# Recognition of a Pseudoalteromonas substrate-binding domain by a minibinder

The surface covered by the binder centred on an exposed β-strand edge, bordered by hydrophobic helix residues and by loops bearing polar and aromatic side chains. It belonged to a substrate binding domain-containing protein from an unclassified Pseudoalteromonas. All structures and effects on binding described here were computed, and are plausible estimates rather than measurements.

Target sequence: MNCFIFWGSYTVADLTESQIDLAIRIASAPDPSLIGKSIAVCSSVIVASPQYLASASEIKKPDDLAEHLCLGYKNFQQHIWHLRKDNSQQSVAVNCRLTANEATALLHAALNGAGLAIQPTYLVNRYIKSGELKQVLPDWKPSDMNIYVLYSSRKYMSPTVRALIDYLSHYFASTPW

Starting binder, 65 residues: HIKPVKSIDELLDKLRKDSAEKNPNGYPTVDIYVTKKGRMLVPDADGDIYELTLEEMIEIIMKFH

In silico complex, binder last:
């Protein structure tokens, strides 16, 4: 059986010998050619503290972001932010003043006025409600991250794997994203 | 060559780097493979395969971007 679509450039022998039933794919965009189903969507927003915004120029459109200090992931798309508004899409080269290797570290930097950050809504909603963070360019949304279940074949799914997928589906359905 | 995870943060950084090298102008992606017996495996670009606990899988799902 050829399971090429699920293994990409990985070592096929090791994965084949492990008898893969399915893959969980984390991706920023839906792919209509996928055999599977989305089980969750993680949305994101651009945020900054009022402290940072008080001393910074106004931000009214995506191009304004290039004049600001941005916070990004180390070794990740820290130089270009992709934004969508209705049927429009715009990408902006940004200047990252600080990088970190996880979203929580970037969140604390943003809370302390270090700059603009793209953050998952589940991490920042309470700070936006309290006024400790402000959403920037609310009409221009960063890319969502989707969690897909991708089947390696049309074969029977084992009870253990089915239980895992059911657990994950309920976990993310009960967790605000 | 299946390894346990020593540091989830170091694995996340490696997976992000691997994704960026494959798709330098595209959107990031990572695949976690599930075996018939429920083992959760994630390969890196060097050909190493890490076995995840359920907690580690959830952390990767929530923290990858």
């Amino acid at each position: 059986m050829n399971c090429f679509i699920f293994w990409g450039s990985y070592t096929v022998a090791d994965l084949t010998e492990s008898q893969i039933d399915l893959a969980i794919r984390i991706a920023s965009a839906p792919d209509p050619s996928l055999i599977g189903k989305s089980i969750a969507v993680c949305s994101s927003v651009i945020v900054a503290s009022p402290q940072y915004l008080a001393s910074a120029s106004e931000i009214k459109k995506p191009d304004d972001l290039a004049e600001h200090l941005c916070l990004g992931y180390k070794n990740f798309q820290q130089h270009i932010w992709h934004l969508r508004k209705d049927n429009s899409q715009q990408s902006v080269a940004v200047n990252c003043r600080l990088t970190a290797n996880e979203a929580t570290a970037l969140l604390h930097a943003a809370l302390n006025g270090a700059g603009l950050a793209i953050q998952p809504t589940y991490l920042v909603n309470r700070y936006i409600k309290s006024g400790e963070l402000k959403q920037v360019l609310p009409d221009w949304k960063p890319s969502d991250m989707n969690i897909y279940v991708l089947y390696s074949s049309r074969k029977y799914m084992s009870p253990t794997v089915r239980a895992l997928i059911d657990y994950l589906s309920h976990y993310f359905a009960s967790t605000p994203w | 060559h299946i390894k346990p995870v020593k540091s989830i943060d170091e694995l996340l950084d490696k997976l992000r780097k691997d994704s960026a090298e494959k798709n330098p102008n595209g959107y990031p992606t990572v695949d976690i493979y599930v075996t018939k017996k429920g083992r959760m495996l994630v390969p890196d670009a060097d050909g190493d395969i890490y076995e995840l606990t359920l907690e580690e899988m959830i952390e990767i799902i929530m923290k990858f971007h």

The binder's first strand paired with target Leu22, Ile24 and Ile26. Its second helix covered target Tyr167, Tyr171 and Phe172, while its first helix met the loops. Each design was compared with the parent sequence, the best found up to that point.

## Design 1: p.Tyr27Lys and p.Thr29Glu

Binder loop residue Tyr27 touched target Ser28, His82 and Ser143, and strand residue Thr29 hydrogen-bonded to the target's Ile26 backbone. The binder carrying both changes was predicted to outperform the starting sequence and became the parent. Lys27 met target Ala29, and Glu29 formed a salt bridge with target Arg25. Charge pairing may have helped, although neither change was tested alone.

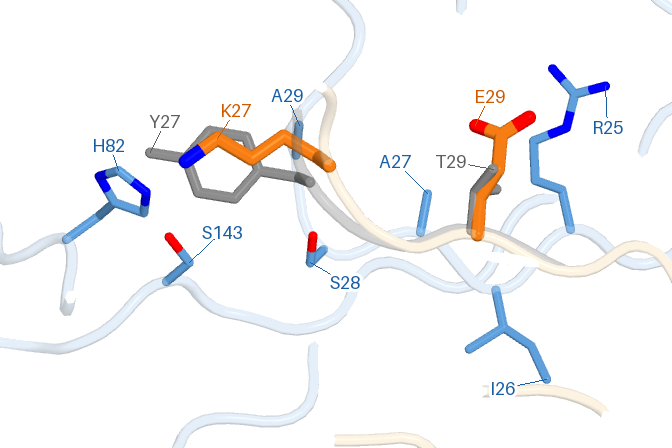
p.Tyr27Lys and p.Thr29Glu, with old side chains gray and new ones orange, near target Arg25, Ser28 and Ala29 in blue. In every panel, a dashed line is a polar contact in that particular model; the description keeps to bonds found in a majority of the models.

## Design 2: p.Met57Leu and p.His65Phe

Met57, in the binder's second helix, touched target Ile24, and terminal His65 lay against target Pro120 and Met145. Predicted binding was on par with the parent sequence, which was retained. Leu57 added target Leu168, while Phe65 exchanged target Pro120 for Phe76. Contacts lost elsewhere may have offset the gains.

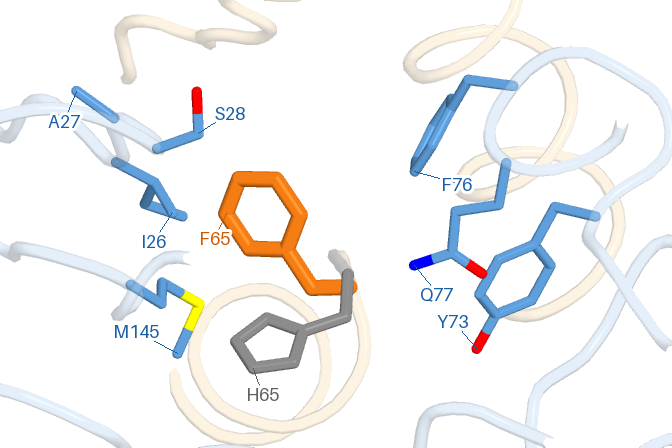
p.His65Phe near target Tyr73, Phe76 and Met145.

## Design 3: p.Thr35Ile and p.Met62Gln

Binder strand residue Thr35 touched target Ser18, and helical Met62 rested among target Tyr122, Tyr171 and Phe172. Together the changes reduced predicted affinity and were dropped. Ile35 reached target Gln19 and Ile20, and Gln62 hydrogen-bonded to Tyr171 but left Phe172. An amide may have suited this aromatic patch less than methionine did.

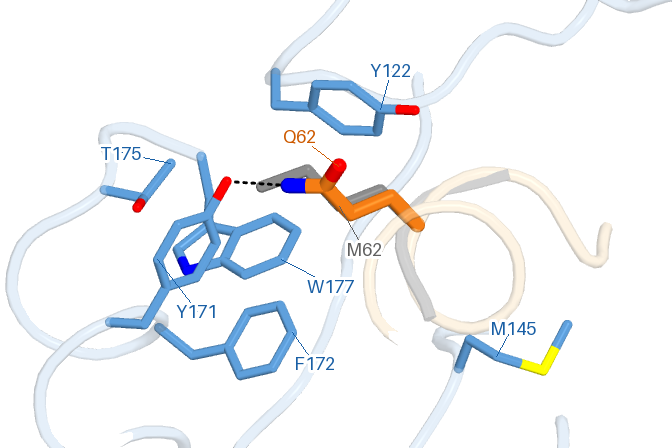
p.Met62Gln near target Tyr122, Tyr171 and Phe172.

## Design 4: p.Val34Leu and p.Leu54Tyr

Binder strand residue Val34 fitted among target Leu22, Ile24, Val161 and Leu164, and helical Leu54 touched target Tyr167. Predicted binding went down, so the parent stood. Tyr54 gained a hydrogen bond to Tyr167, but Leu34 lost Val161. Valine's compact, β-branched shape perhaps fitted the strand better.

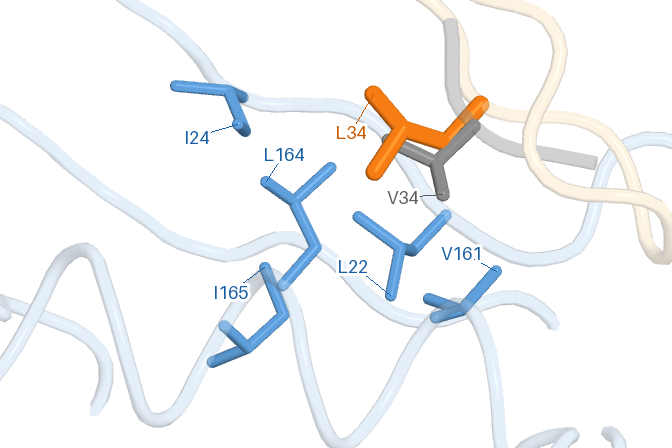
p.Val34Leu near target Leu22, Val161 and Leu164.

## Design 5: p.Pro28Arg and p.His65Phe

Binder loop residue Pro28 touched target Phe76 and made backbone hydrogen bonds with target Ser28, while binder His65 met target Pro120 and Met145. The design ranked above the parent sequence in predicted binding and replaced it. Arg28 kept proline's contacts, reached Met145 and hydrogen-bonded to the target's Asn101 backbone. Phe65 settled among target Ser44, Tyr73, Phe76, Pro120 and Met145, a largely nonpolar pocket. Since Phe65 had brought no net gain in design 2, arginine or its combination with phenylalanine probably mattered.

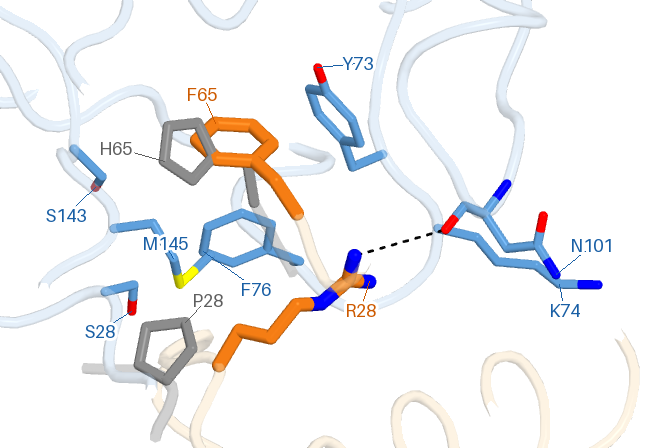
p.Pro28Arg and p.His65Phe near target Tyr73, Phe76, Asn101 and Met145.

## Design 6: p.Arg28Leu and p.Val30Pro

Binder Arg28 linked several parts of the target, and binder Val30 paired with the backbone of target Ile26. The modelled hold became far looser, and both changes were discarded. Leu28 had no lasting contact, and Pro30 only grazed the target strand. Proline lacks an amide hydrogen and probably disrupted strand pairing, compounding the loss of arginine.

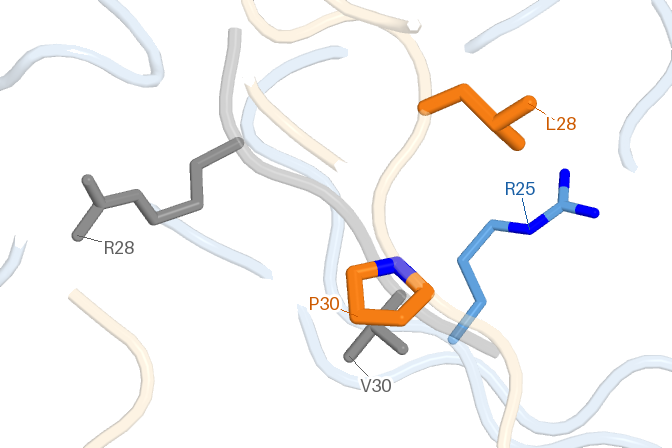
p.Arg28Leu and p.Val30Pro near target Arg25, with the old binder laid onto the new pose.

## Design 7: p.Arg16Val and p.Ile49Lys

Arg16, in the binder's first helix, touched target Glu102, and Ile49, in its third strand, touched target Leu15. This binder was predicted to underperform the parent sequence by a wide margin and was set aside. Val16 met target Phe76 instead, and Lys49 found no stable partner. Removing a positive charge beside glutamate and losing a hydrophobic contact could both have been costly.

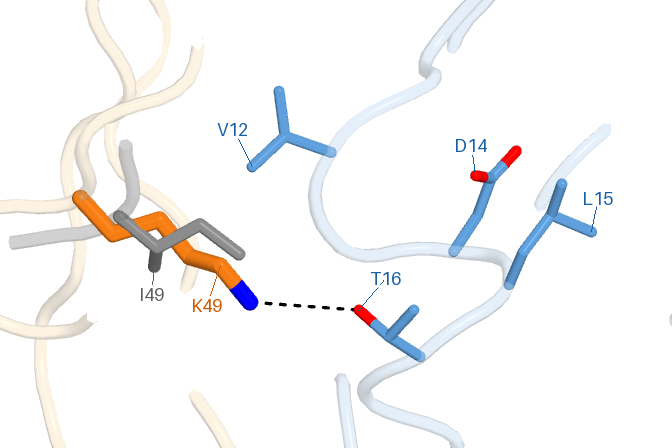
p.Ile49Lys near target Asp14 and Leu15.

## Design 8: p.Lys27Leu and p.Ile61His

Binder Lys27 touched target Ala29, and helical Ile61 sat against target Ile26, Ile147 and Phe172. The variant was expected to bind far more weakly, leaving the parent in place. Leu27 retained Ala29, and His61 added target Cys42 and Trp177. Placing a polar imidazole among hydrophobic groups probably cost more than the extra contacts returned.

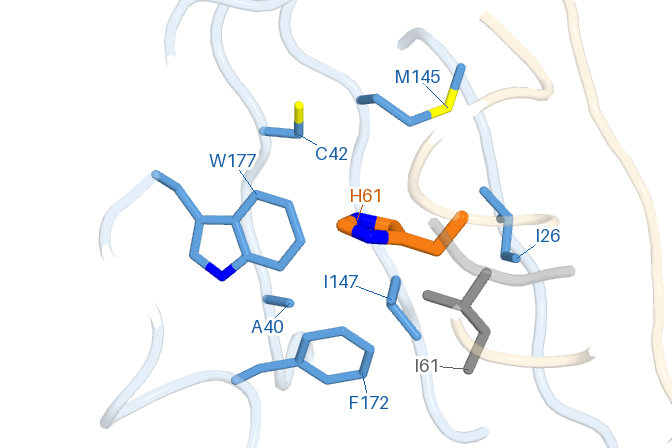
p.Ile61His near target Ile26, Ile147, Phe172 and Trp177.

## Design 9: p.Ile2Met and p.Lys27Glu

Near the binder's amino terminus, Ile2 brushed target Ser18, while binder Lys27 adjoined target Ala29. The pair lowered computed affinity and was not kept. Met2 made no persistent contact, and Glu27 still met Ala29. Binder Phe65 lost target Ser44, Tyr73 and Pro120, possibly an indirect effect of the charge reversal.

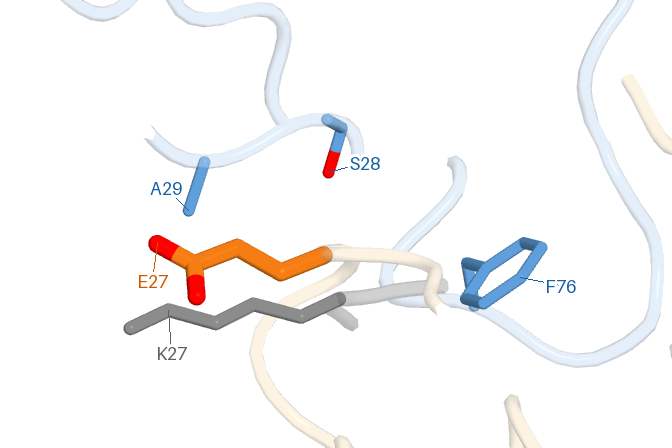
p.Lys27Glu near target Ser28, Ala29 and Phe76.

## Design 10: p.Tyr33His and p.Ile61Leu

Binder strand residue Tyr33 covered target Leu15, Ile20 and Ala23, and binder Ile61 met target Ile26, Ile147 and Phe172. Predicted binding fell, and the parent remained. His33 gained target Trp7 but lost Leu15 and Ala23, whereas Leu61 kept isoleucine's partners and added target Leu168. The smaller, more polar ring may have covered its hydrophobic patch less well.

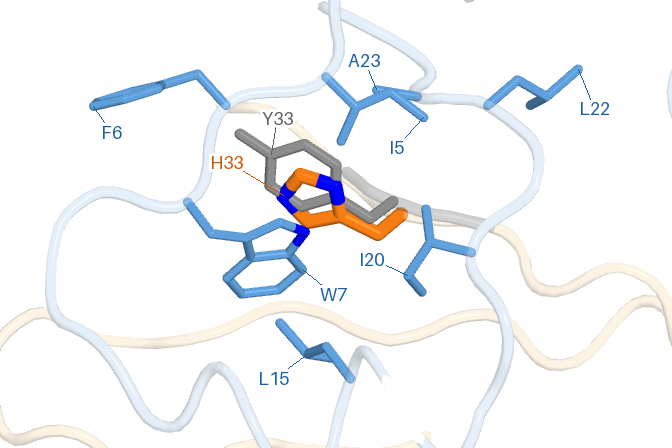
p.Tyr33His near target Trp7, Leu15, Ile20 and Ala23.

## Design 11: p.Arg28Lys and p.Pro43Met

Binder Arg28 reached target Phe76, Asn101 and Met145, while Pro43, in the binder's second strand, skimmed target Thr11. The design ranked below the parent sequence in predicted binding and was dropped. Met43 gained target Leu15, but Lys28 lost Asn101 and Met145. Positive charge alone apparently did not reproduce the reach and hydrogen bonding of arginine.

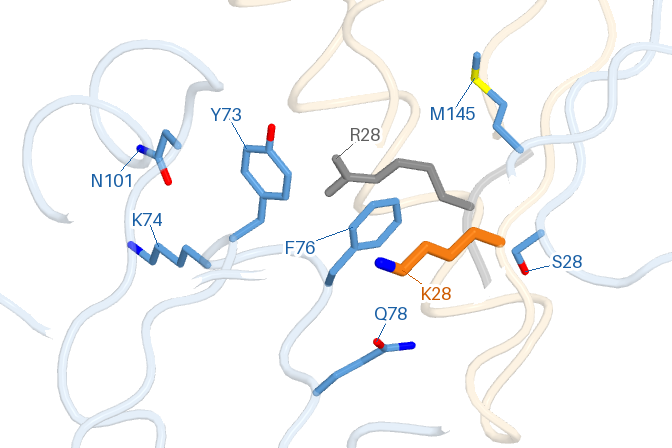
p.Arg28Lys near target Phe76, Asn101 and Met145.

## Design 12: p.Val30Ile and p.Val34Met

In the binder's pairing strand, Val30 faced target Ile26, and Val34 touched target Leu22, Val161 and Leu164. The computed hold was much looser, so both valines stayed. The new residues preserved backbone pairing, but Met34 traded Val161 for target Ile24 and Ile165, and binder Met40 lost Leu164. The larger side chains may have crowded a closely fitted seam.

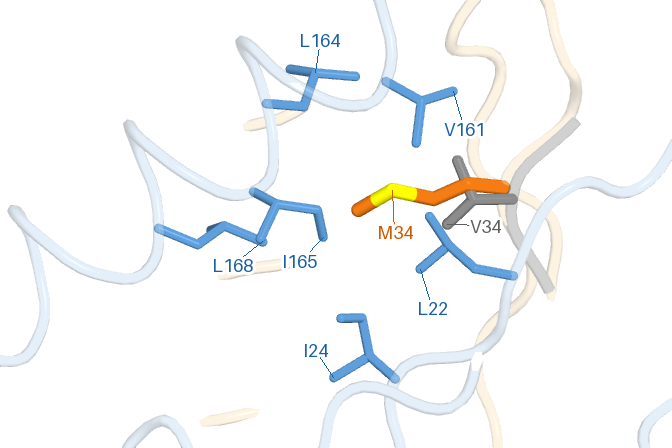
p.Val34Met near target Leu22, Val161, Leu164 and Ile165.

## Design 13: p.Lys27Tyr and p.Glu29Gln

Binder Lys27 touched target Ala29, and binder Glu29 formed a salt bridge with target Arg25. Carrying both changes, the binder was predicted to underperform the parent sequence, which stood. Tyr27 and Gln29 kept the same neighbours, but the salt bridge vanished, suggesting some contribution from charge.

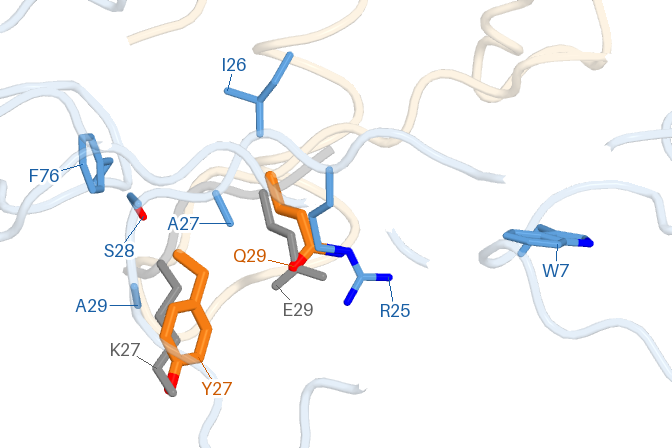
p.Lys27Tyr and p.Glu29Gln near target Arg25, Ala27 and Ala29.

## Design 14: p.Thr35Ser and p.Met57Leu

Binder Thr35 lay against target Ser18, and binder Met57 against target Ile24. The variant was expected to bind more strongly and became the parent sequence. Ser35 made only glancing contacts, while Leu57 spanned target Ile24 and Leu168. Better hydrophobic packing was plausible, but Leu57 had also appeared in the neutral design 2, so serine or the surrounding sequence may have contributed.

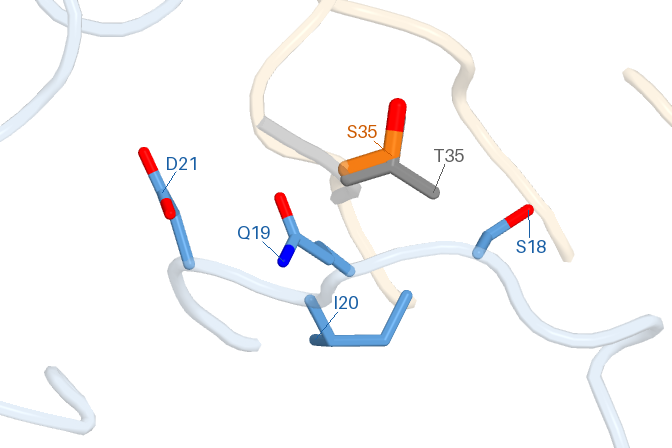
p.Thr35Ser near target Ser18, Gln19, Ile20 and Asp21.

## Design 15: p.Arg28Gln and p.Met62Lys

Binder Arg28 contacted target Phe76, Asn101 and Met145, and binder Met62 touched target Tyr122 and Trp177. The changes sharply reduced predicted affinity and were discarded. Gln28 retained only its backbone bonds to target Ser28. Lys62 hydrogen-bonded to target Tyr171 and met Phe172, but left Trp177. Both the lost arginine contacts and a charge amid aromatic rings were plausible penalties.

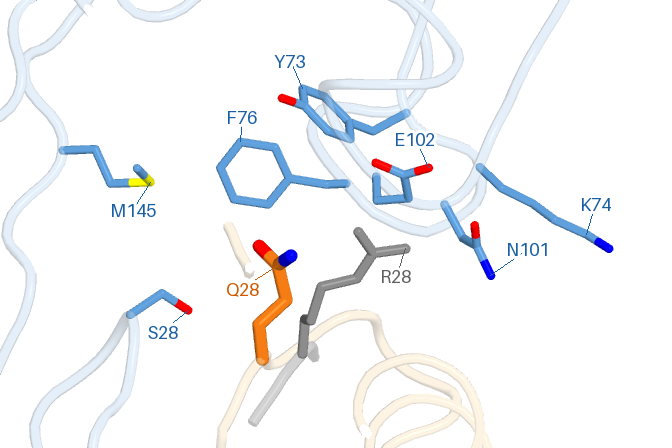
p.Arg28Gln near target Ser28, Phe76, Asn101 and Met145.

## Design 16: p.Ser35Thr and p.Phe65Gln

Binder Ser35 skimmed the target around Ser18, while binder Phe65 nestled among target Ser44, Tyr73, Phe76, Ile118, Pro120 and Met145. Predicted binding declined, and the parent was kept. Thr35 remained peripheral. Gln65 hydrogen-bonded to Ser44 but otherwise retained only Met145, probably a poor exchange for the ring's nonpolar contacts.

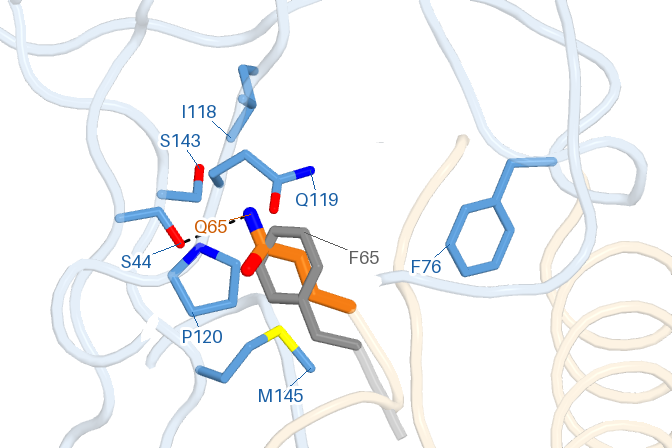
p.Phe65Gln near target Ser44, Phe76, Pro120 and Met145.

## Design 17: p.Lys27Leu and p.Met62Tyr

Binder Lys27 met target Ala29, and binder Met62 met target Tyr122 and Trp177. The modelled hold loosened, and neither change was adopted. Leu27 only brushed the target, while Tyr62 added target Tyr171 and Phe172. Binder Arg28 lost target Met145 and binder Leu57 lost target Ile24, so the bulkier ring may have disturbed packing elsewhere.

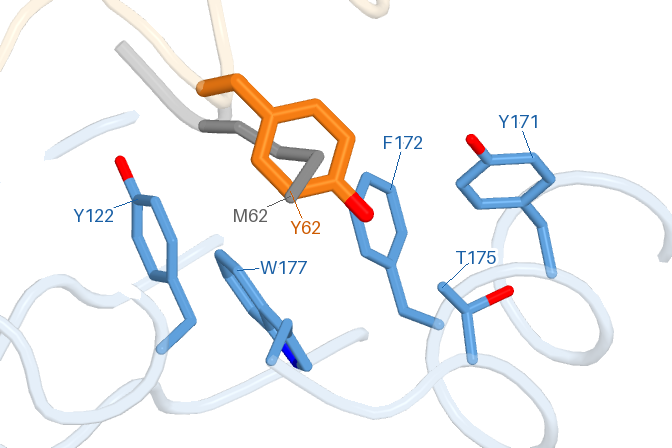
p.Met62Tyr near target Tyr122, Tyr171, Phe172 and Trp177.

## The resulting binder

Design 14 was the best overall, with a confidently modelled interface and far better predicted binding than the start. It carried p.Tyr27Lys, p.Pro28Arg, p.Thr29Glu, p.Thr35Ser, p.Met57Leu and p.His65Phe.

Final sequence: HIKPVKSIDELLDKLRKDSAEKNPNGKREVDIYVSKKGRMLVPDADGDIYELTLEELIEIIMKFF

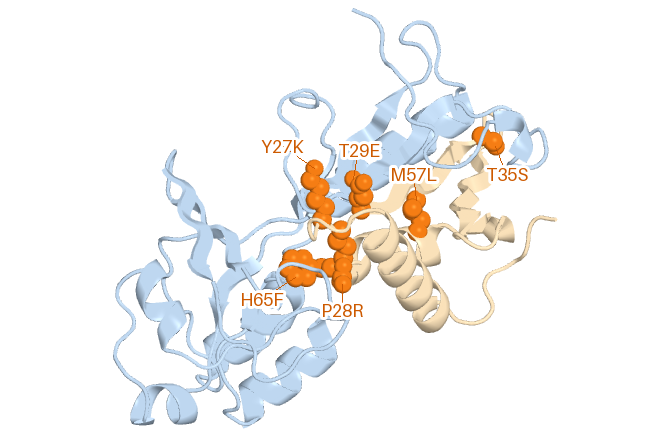
The final complex, with the target pale blue, the binder pale orange and side chains that differ from the start as orange spheres.

## What the target asked of a binder

Because changes came in pairs, preferences at single positions remained inferences. The predictions favored an intact pairing strand, with compact valines at binder positions 30 and 34, tyrosine at 33 and acidic residues near target Arg25. Binder Asp31 held that salt bridge in the final model, whereas Glu29 formed it only in some models.

Around the strand, they favored nonpolar binder side chains: Ile49, Leu54, Leu57, Ile58, Ile61 and Met62, with Phe65 in the pocket by target Phe76 and Met145. Facing the target's loops, the preferred binder had Arg16, Lys27, a far-reaching Arg28 and a small Ser35.

The predictions disfavored designs with proline or extra bulk in the pairing strand, replacements for binder Lys27 or Arg28, or polar groups at binder positions 49, 61, 62 and 65. Added contacts at one site often failed to compensate for a poorer fit elsewhere.